# Side-chain swaps in a minibinder for an NlpC/P60 protein

The target is a bacterial protein containing an NlpC/P60 domain, a fold often found in cell-wall enzymes. The site on it combines tyrosine-rich and serine-rich loops with a neighboring strand, and our starting design meets it with two helices spanning 66 residues. All structures and binding effects here are computed; none are measured.

Target sequence: MKYILSILILALVFTGCSRRPAPHSKYKHHSKPITHVSKKSSTLTSSQKNNSTLNKIYAQYRQWKGTPYKYGGLTKGGVDCSGFVLQSYKKLFNIRLPRSTKDQVKKGKRVYINQLHAGDLVFFKTGWNVRHVGIYLEKGKFAHASSSKGVIISNMHTGYWKKNYWQARRLF

Starting binder: SSENRRRMLEKMKQFKKDYEEHRRRNSGRRSRRQRRQEEIDYLQALIQMLNEMMQDEEEERRRRQQ

Each mutant is built from, and compared with, the working design, meaning the best so far.

## Glutamate 10 to arginine, phenylalanine 15 to methionine

This mutant's predicted hold on the target is firmer, so it becomes the working design. On the first helix, Phe15 lies against target Tyr69 and Tyr71, while flexible Met15 keeps only Tyr69 as the binder repositions. Position 10 has no lasting contact either way, and the contacts don't explain the gain.

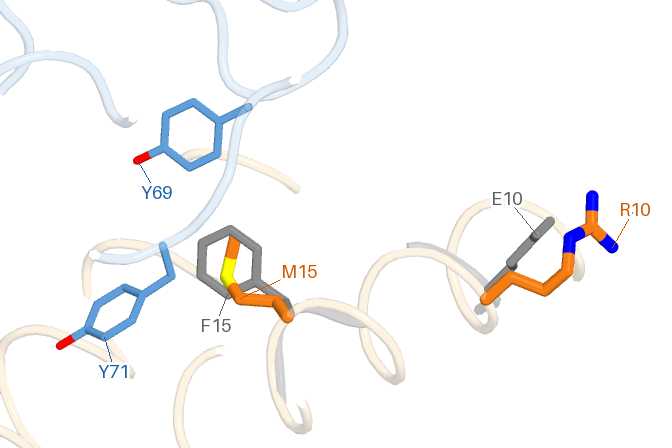
Phenylalanine 15 to methionine and glutamate 10 to arginine, with target Tyr69 and Tyr71 (old side chains gray, new orange, target blue). These views use one predicted model apiece and draw its polar contacts as dashes; the description keeps to bonds found in a majority of the models.

## Alanine 45 to lysine, glutamine 55 to tyrosine

These second-helix swaps appear to boost predicted binding, and both carry forward. Lys45 keeps alanine's contact with target Tyr71, while Tyr55 adds target Gly159 to the existing Tyr160 contact. The binder resettles, gaining hydrogen bonds from Asp41 to target Tyr71 and from Met49's backbone to target Ser147, though Asp56 loses one. Larger side chains may cover the site better.

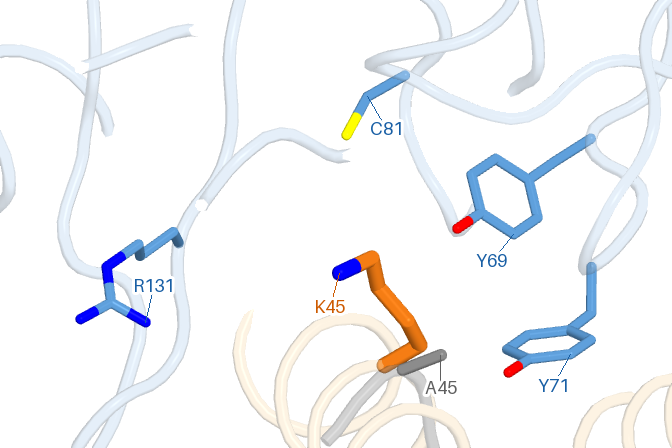
Alanine 45 to lysine, with target Tyr69, Tyr71, Cys81 and Arg131.

## Lysine 45 to leucine, glutamine 48 to tyrosine, glutamate 52 to methionine

The modelled association is strongly disfavored relative to the working design. Leu45 adds target Tyr69, but Tyr48 gives up glutamine's hydrogen bond to target His132. Met52 stays against target Tyr160 and Trp161 yet cannot replace glutamate's hydrogen bonds to target Ser146, Ser147 and Ser148. Stripping out these polar partners plausibly contributes.

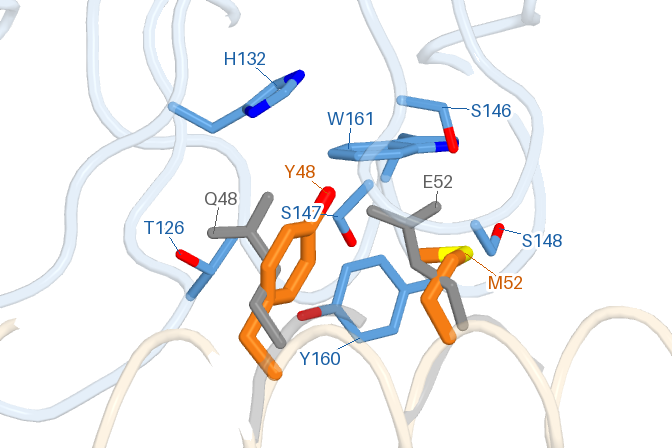
Glutamine 48 to tyrosine and glutamate 52 to methionine, with target Thr126, His132 and Ser146 through Ser148.

## Glutamine 14 to arginine, arginine 61 to glutamine

The predicted hold is neither firmer nor looser, and the working design stands. Neither position engages the target steadily before or after, which may explain why moving a charge matters little.

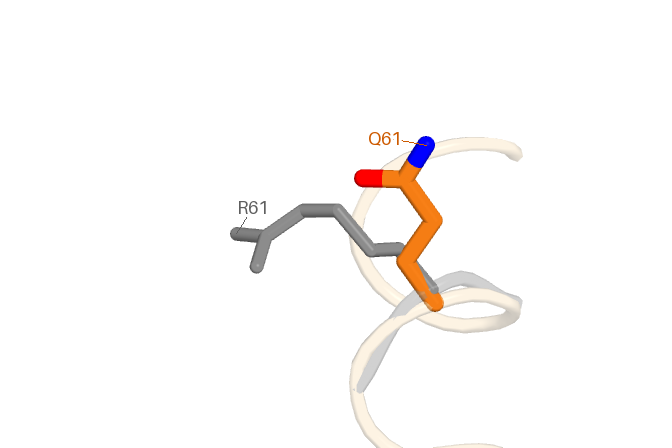
Arginine 61 to glutamine, with no target residue near enough to draw.

## Tyrosine 42 to phenylalanine, glutamine 48 to histidine

This pair appears to compromise binding in the model and is dropped. Phe42 still rests against target Tyr71. His48 trades glutamine's hydrogen bond with target His132 for bonds to Thr126 and Ser147, while binder Glu52 loses its bond to target Ser148's backbone. The rigid ring may disturb its neighbor's fit.

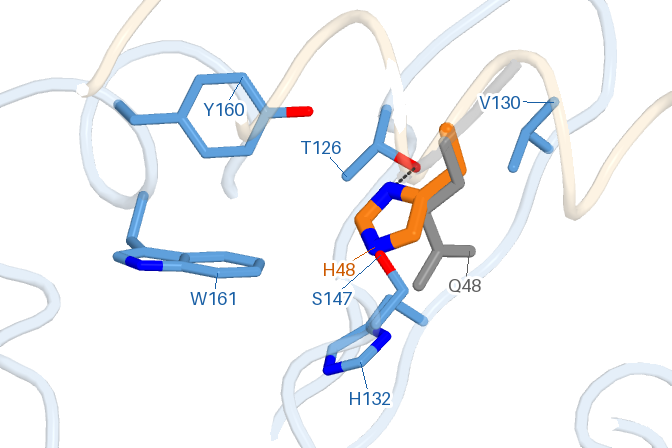
Glutamine 48 to histidine, with target Thr126, Val130, His132 and Ser147.

## Tyrosine 19 to phenylalanine, glutamate 38 to tyrosine, aspartate 56 to asparagine

Association is predicted to be heavily disfavored. Phe19 preserves the contact with target Tyr71, but Tyr38 only grazes that residue, losing the backbone hydrogen bond present with glutamate. Neutral Asn56 forfeits aspartate's salt bridge to target Lys149. Either loss could matter.

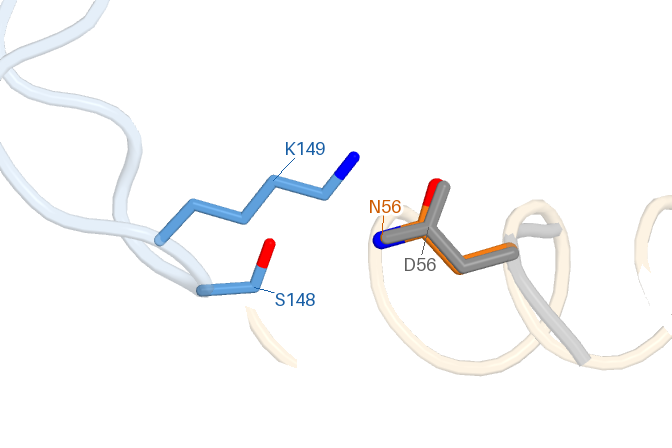
Aspartate 56 to asparagine, with target Ser148 and Lys149.

## Glutamate 38 to aspartate, aspartate 41 to serine

The computed hold is about as firm as before, so neither swap is kept. Both hydrogen bonds to target Tyr71 survive, through the backbone at 38 and through serine at 41. Position 41 apparently can do its job without a charge.

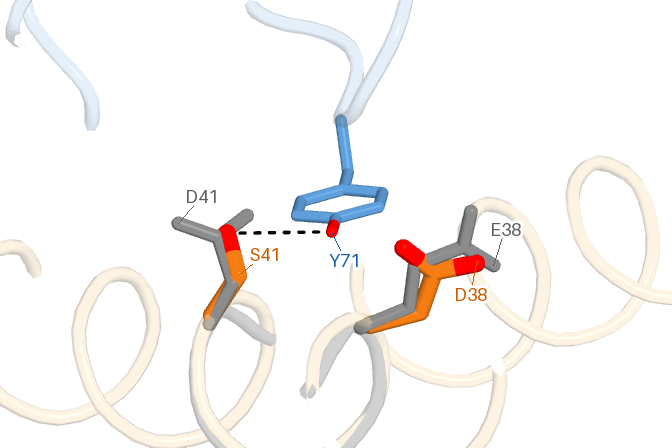
Glutamate 38 to aspartate and aspartate 41 to serine, with target Tyr71.

## Lysine 45 to leucine, tyrosine 55 to phenylalanine

These swaps appear to weaken predicted binding. Leu45 touches target Tyr69 as well as Tyr71, and Phe55 retains target Gly159 and Tyr160. However, the hydrogen bonds from binder Asp41 and Met49 disappear, suggesting that extra hydrophobic contact doesn't repay their loss.

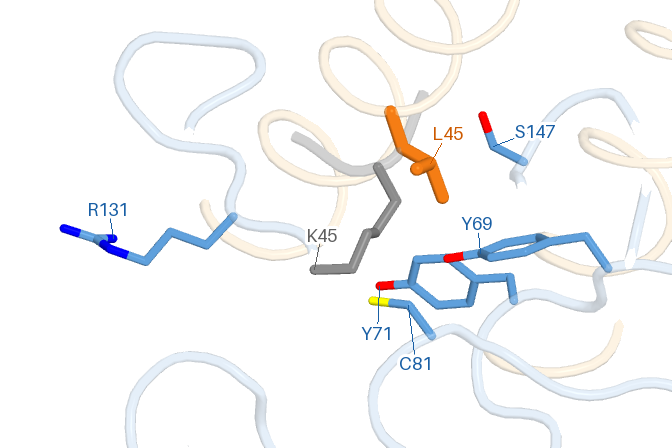
Lysine 45 to leucine, with target Tyr69, Tyr71, Cys81, Arg131 and Ser147.

## Aspartate 18 to leucine, glutamate 52 to serine

This mutant's modelled association falls far below the working design's. Previously, Asp18 lies against target Lys70 and Glu52 bonds to the target's serine loop. Serine may be too short to do the same, but the mutant cannot be placed reliably, so its contacts are unknown.

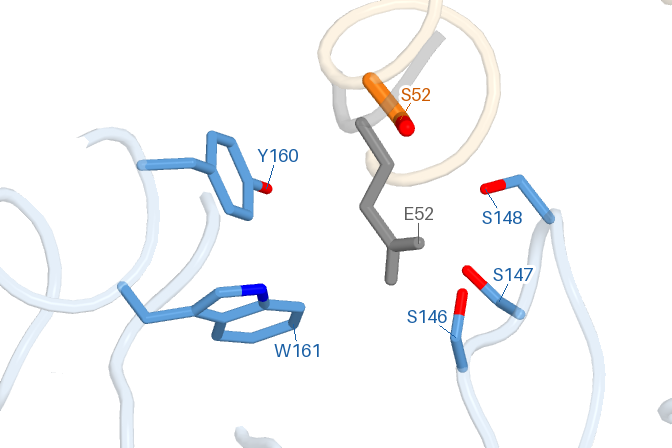
Glutamate 52 to serine, overlaid on the earlier complex with target Ser146 through Ser148, Tyr160 and Trp161.

## Glutamine 48 to alanine, glutamate 58 to methionine, arginine 61 to glutamine

The predicted hold is firmer, and all three swaps join the working design. Ala48 keeps target Thr126 and Val130 but releases His132 and Ser147, while positions 58 and 61 remain without steady partners. The binder shifts and loses several hydrogen bonds, so the contacts offer no clear explanation. A small residue at 48 may simply fit more easily.

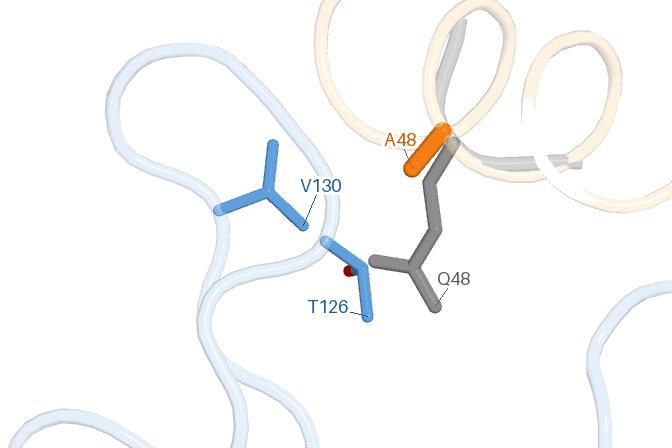
Glutamine 48 to alanine, with target Thr126 and Val130.

## Asparagine 51 to methionine, arginine 64 to glutamine

The pair appears neutral in the calculations and is set aside. Asn51 only brushes target Thr126, Gly127 and Tyr160; Met51 has no steady contact, nor does either residue at 64. Binder Glu52 exchanges its bond to target Ser147 for a salt bridge with Lys149, perhaps an even trade.

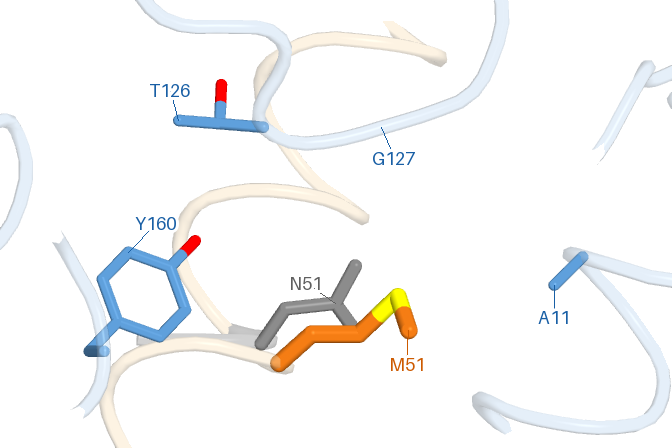
Asparagine 51 to methionine, with target Ala11, Thr126, Gly127 and Tyr160.

## Tyrosine 42 to phenylalanine, glutamate 52 to arginine

The computed association is sharply disfavored, and no dependable binding arrangement emerges. Beforehand, Tyr42 contacts target Tyr71 and Glu52 bonds to the target's serines. Arginine is a poor substitute for a hydrogen-bond acceptor and could be repelled by target Lys149.

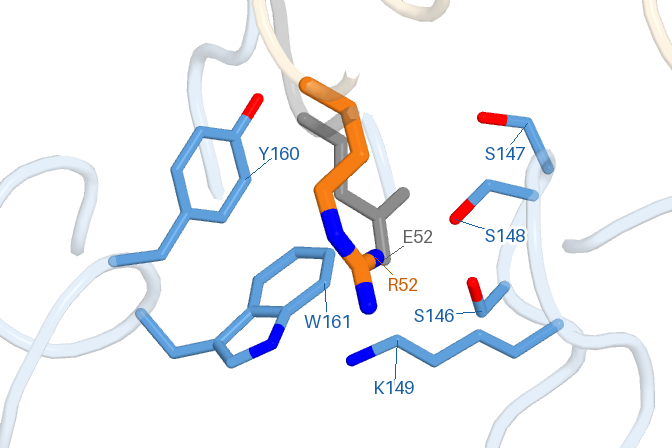
Glutamate 52 to arginine, overlaid on the earlier complex with target Ser146 through Lys149, Tyr160 and Trp161.

## Leucine 43 to isoleucine, leucine 50 to valine

The modelled hold is essentially unchanged, leaving the working design in place. Position 43 moves from target Ile4 to Ile7, one hydrophobic partner for another, and position 50 has no regular partner either way.

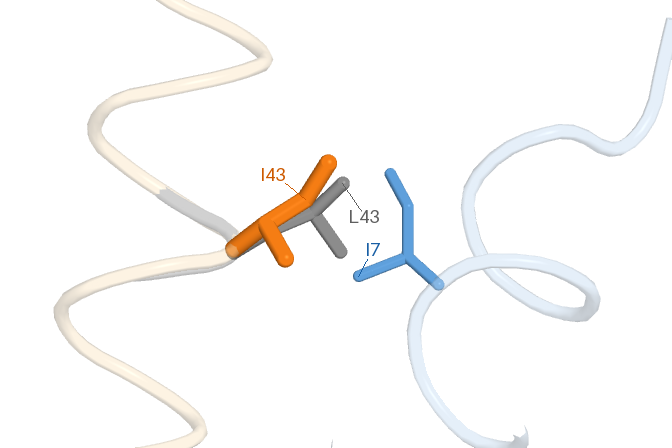
Leucine 43 to isoleucine, with target Ile7.

## Tyrosine 42 to phenylalanine, asparagine 51 to methionine

These swaps appear neutral for predicted binding and are not adopted. Phe42 keeps target Tyr71, Met51 loses asparagine's glancing contacts, and binder Glu52 sheds its bond to target Ser147. The hydroxyl at 42 seems dispensable, which points toward His48 and Arg52 as the likelier problems in the earlier Phe42 mutants.

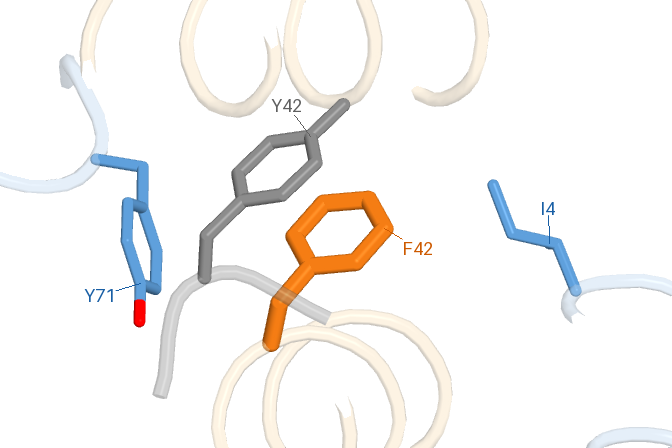
Tyrosine 42 to phenylalanine, with target Ile4 and Tyr71.

## Glutamine 44 to glycine, glutamate 60 to arginine

The predicted association is on par with the working design, which stays. Gln44 merely skims target Trp128, Asn129 and Val130, and glycine skims only Val130. Position 60 has no stable contact before or after, so there is probably little to lose.

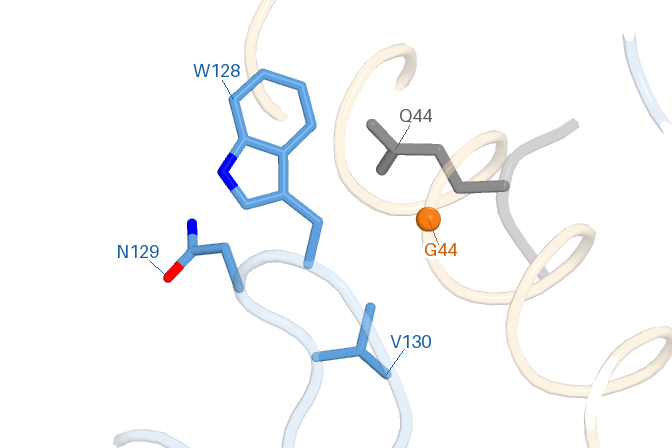
Glutamine 44 to glycine, with target Trp128, Asn129 and Val130.

## Tyrosine 19 to isoleucine, isoleucine 47 to tryptophan

The predicted hold is much looser. Ile19 still meets target Tyr71, but without an aromatic ring. Trp47 contacts Ala11 on the target's N-terminal helix, whereas isoleucine meets Leu8. The lost ring or the added bulk could be responsible.

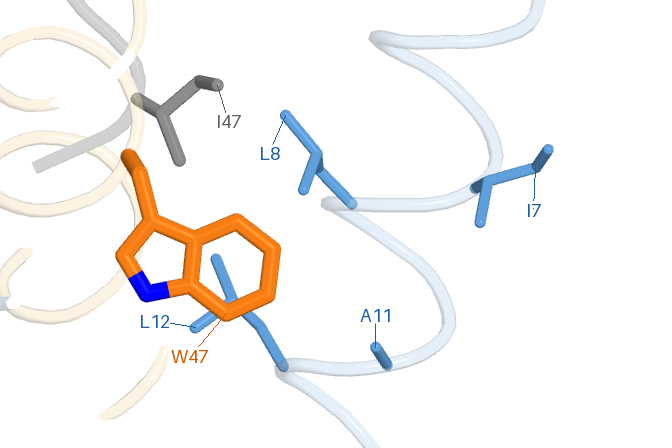
Isoleucine 47 to tryptophan, with target Ile7, Leu8, Ala11 and Leu12.

## What this target wants

The best design carries Arg10, Met15, Lys45, Ala48, Tyr55, Met58 and Gln61. It is predicted to bind far better than the start, with a confidently modelled interface.

Final binder: SSENRRRMLRKMKQMKKDYEEHRRRNSGRRSRRQRRQEEIDYLQKLIAMLNEMMYDEMEEQRRRQQ

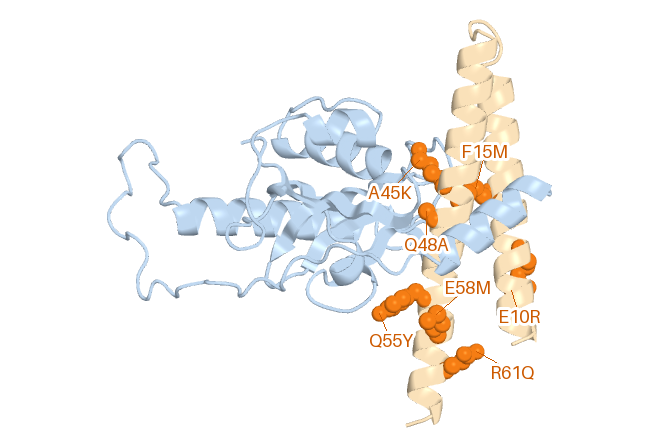
The final complex, with the target pale blue, the binder pale orange and changed side chains as orange spheres.

The predictions favor surrounding target Tyr71 with binder Tyr19, His22, an aromatic at 42, Lys45 and a hydrogen-bonding residue at 41, with Met15 against target Tyr69. They also favor glutamate at 52, bonded to the target's serine loop beside Tyr160 and Trp161. Every mutant replacing it fares far worse, although each carries other swaps.

Around these anchors, the favored design has small Ala48 against target Thr126 and Val130, Tyr55 over target Tyr160, and aliphatic residues at 43 and 47. Its acidic Glu21 and Asp56 pair with target Lys70 and Lys149.

With the caveat that no swap is tested alone, the predictions argue against rings at 48, leucine at 45, neutralizing Asp56, and combining Ile19 with Trp47.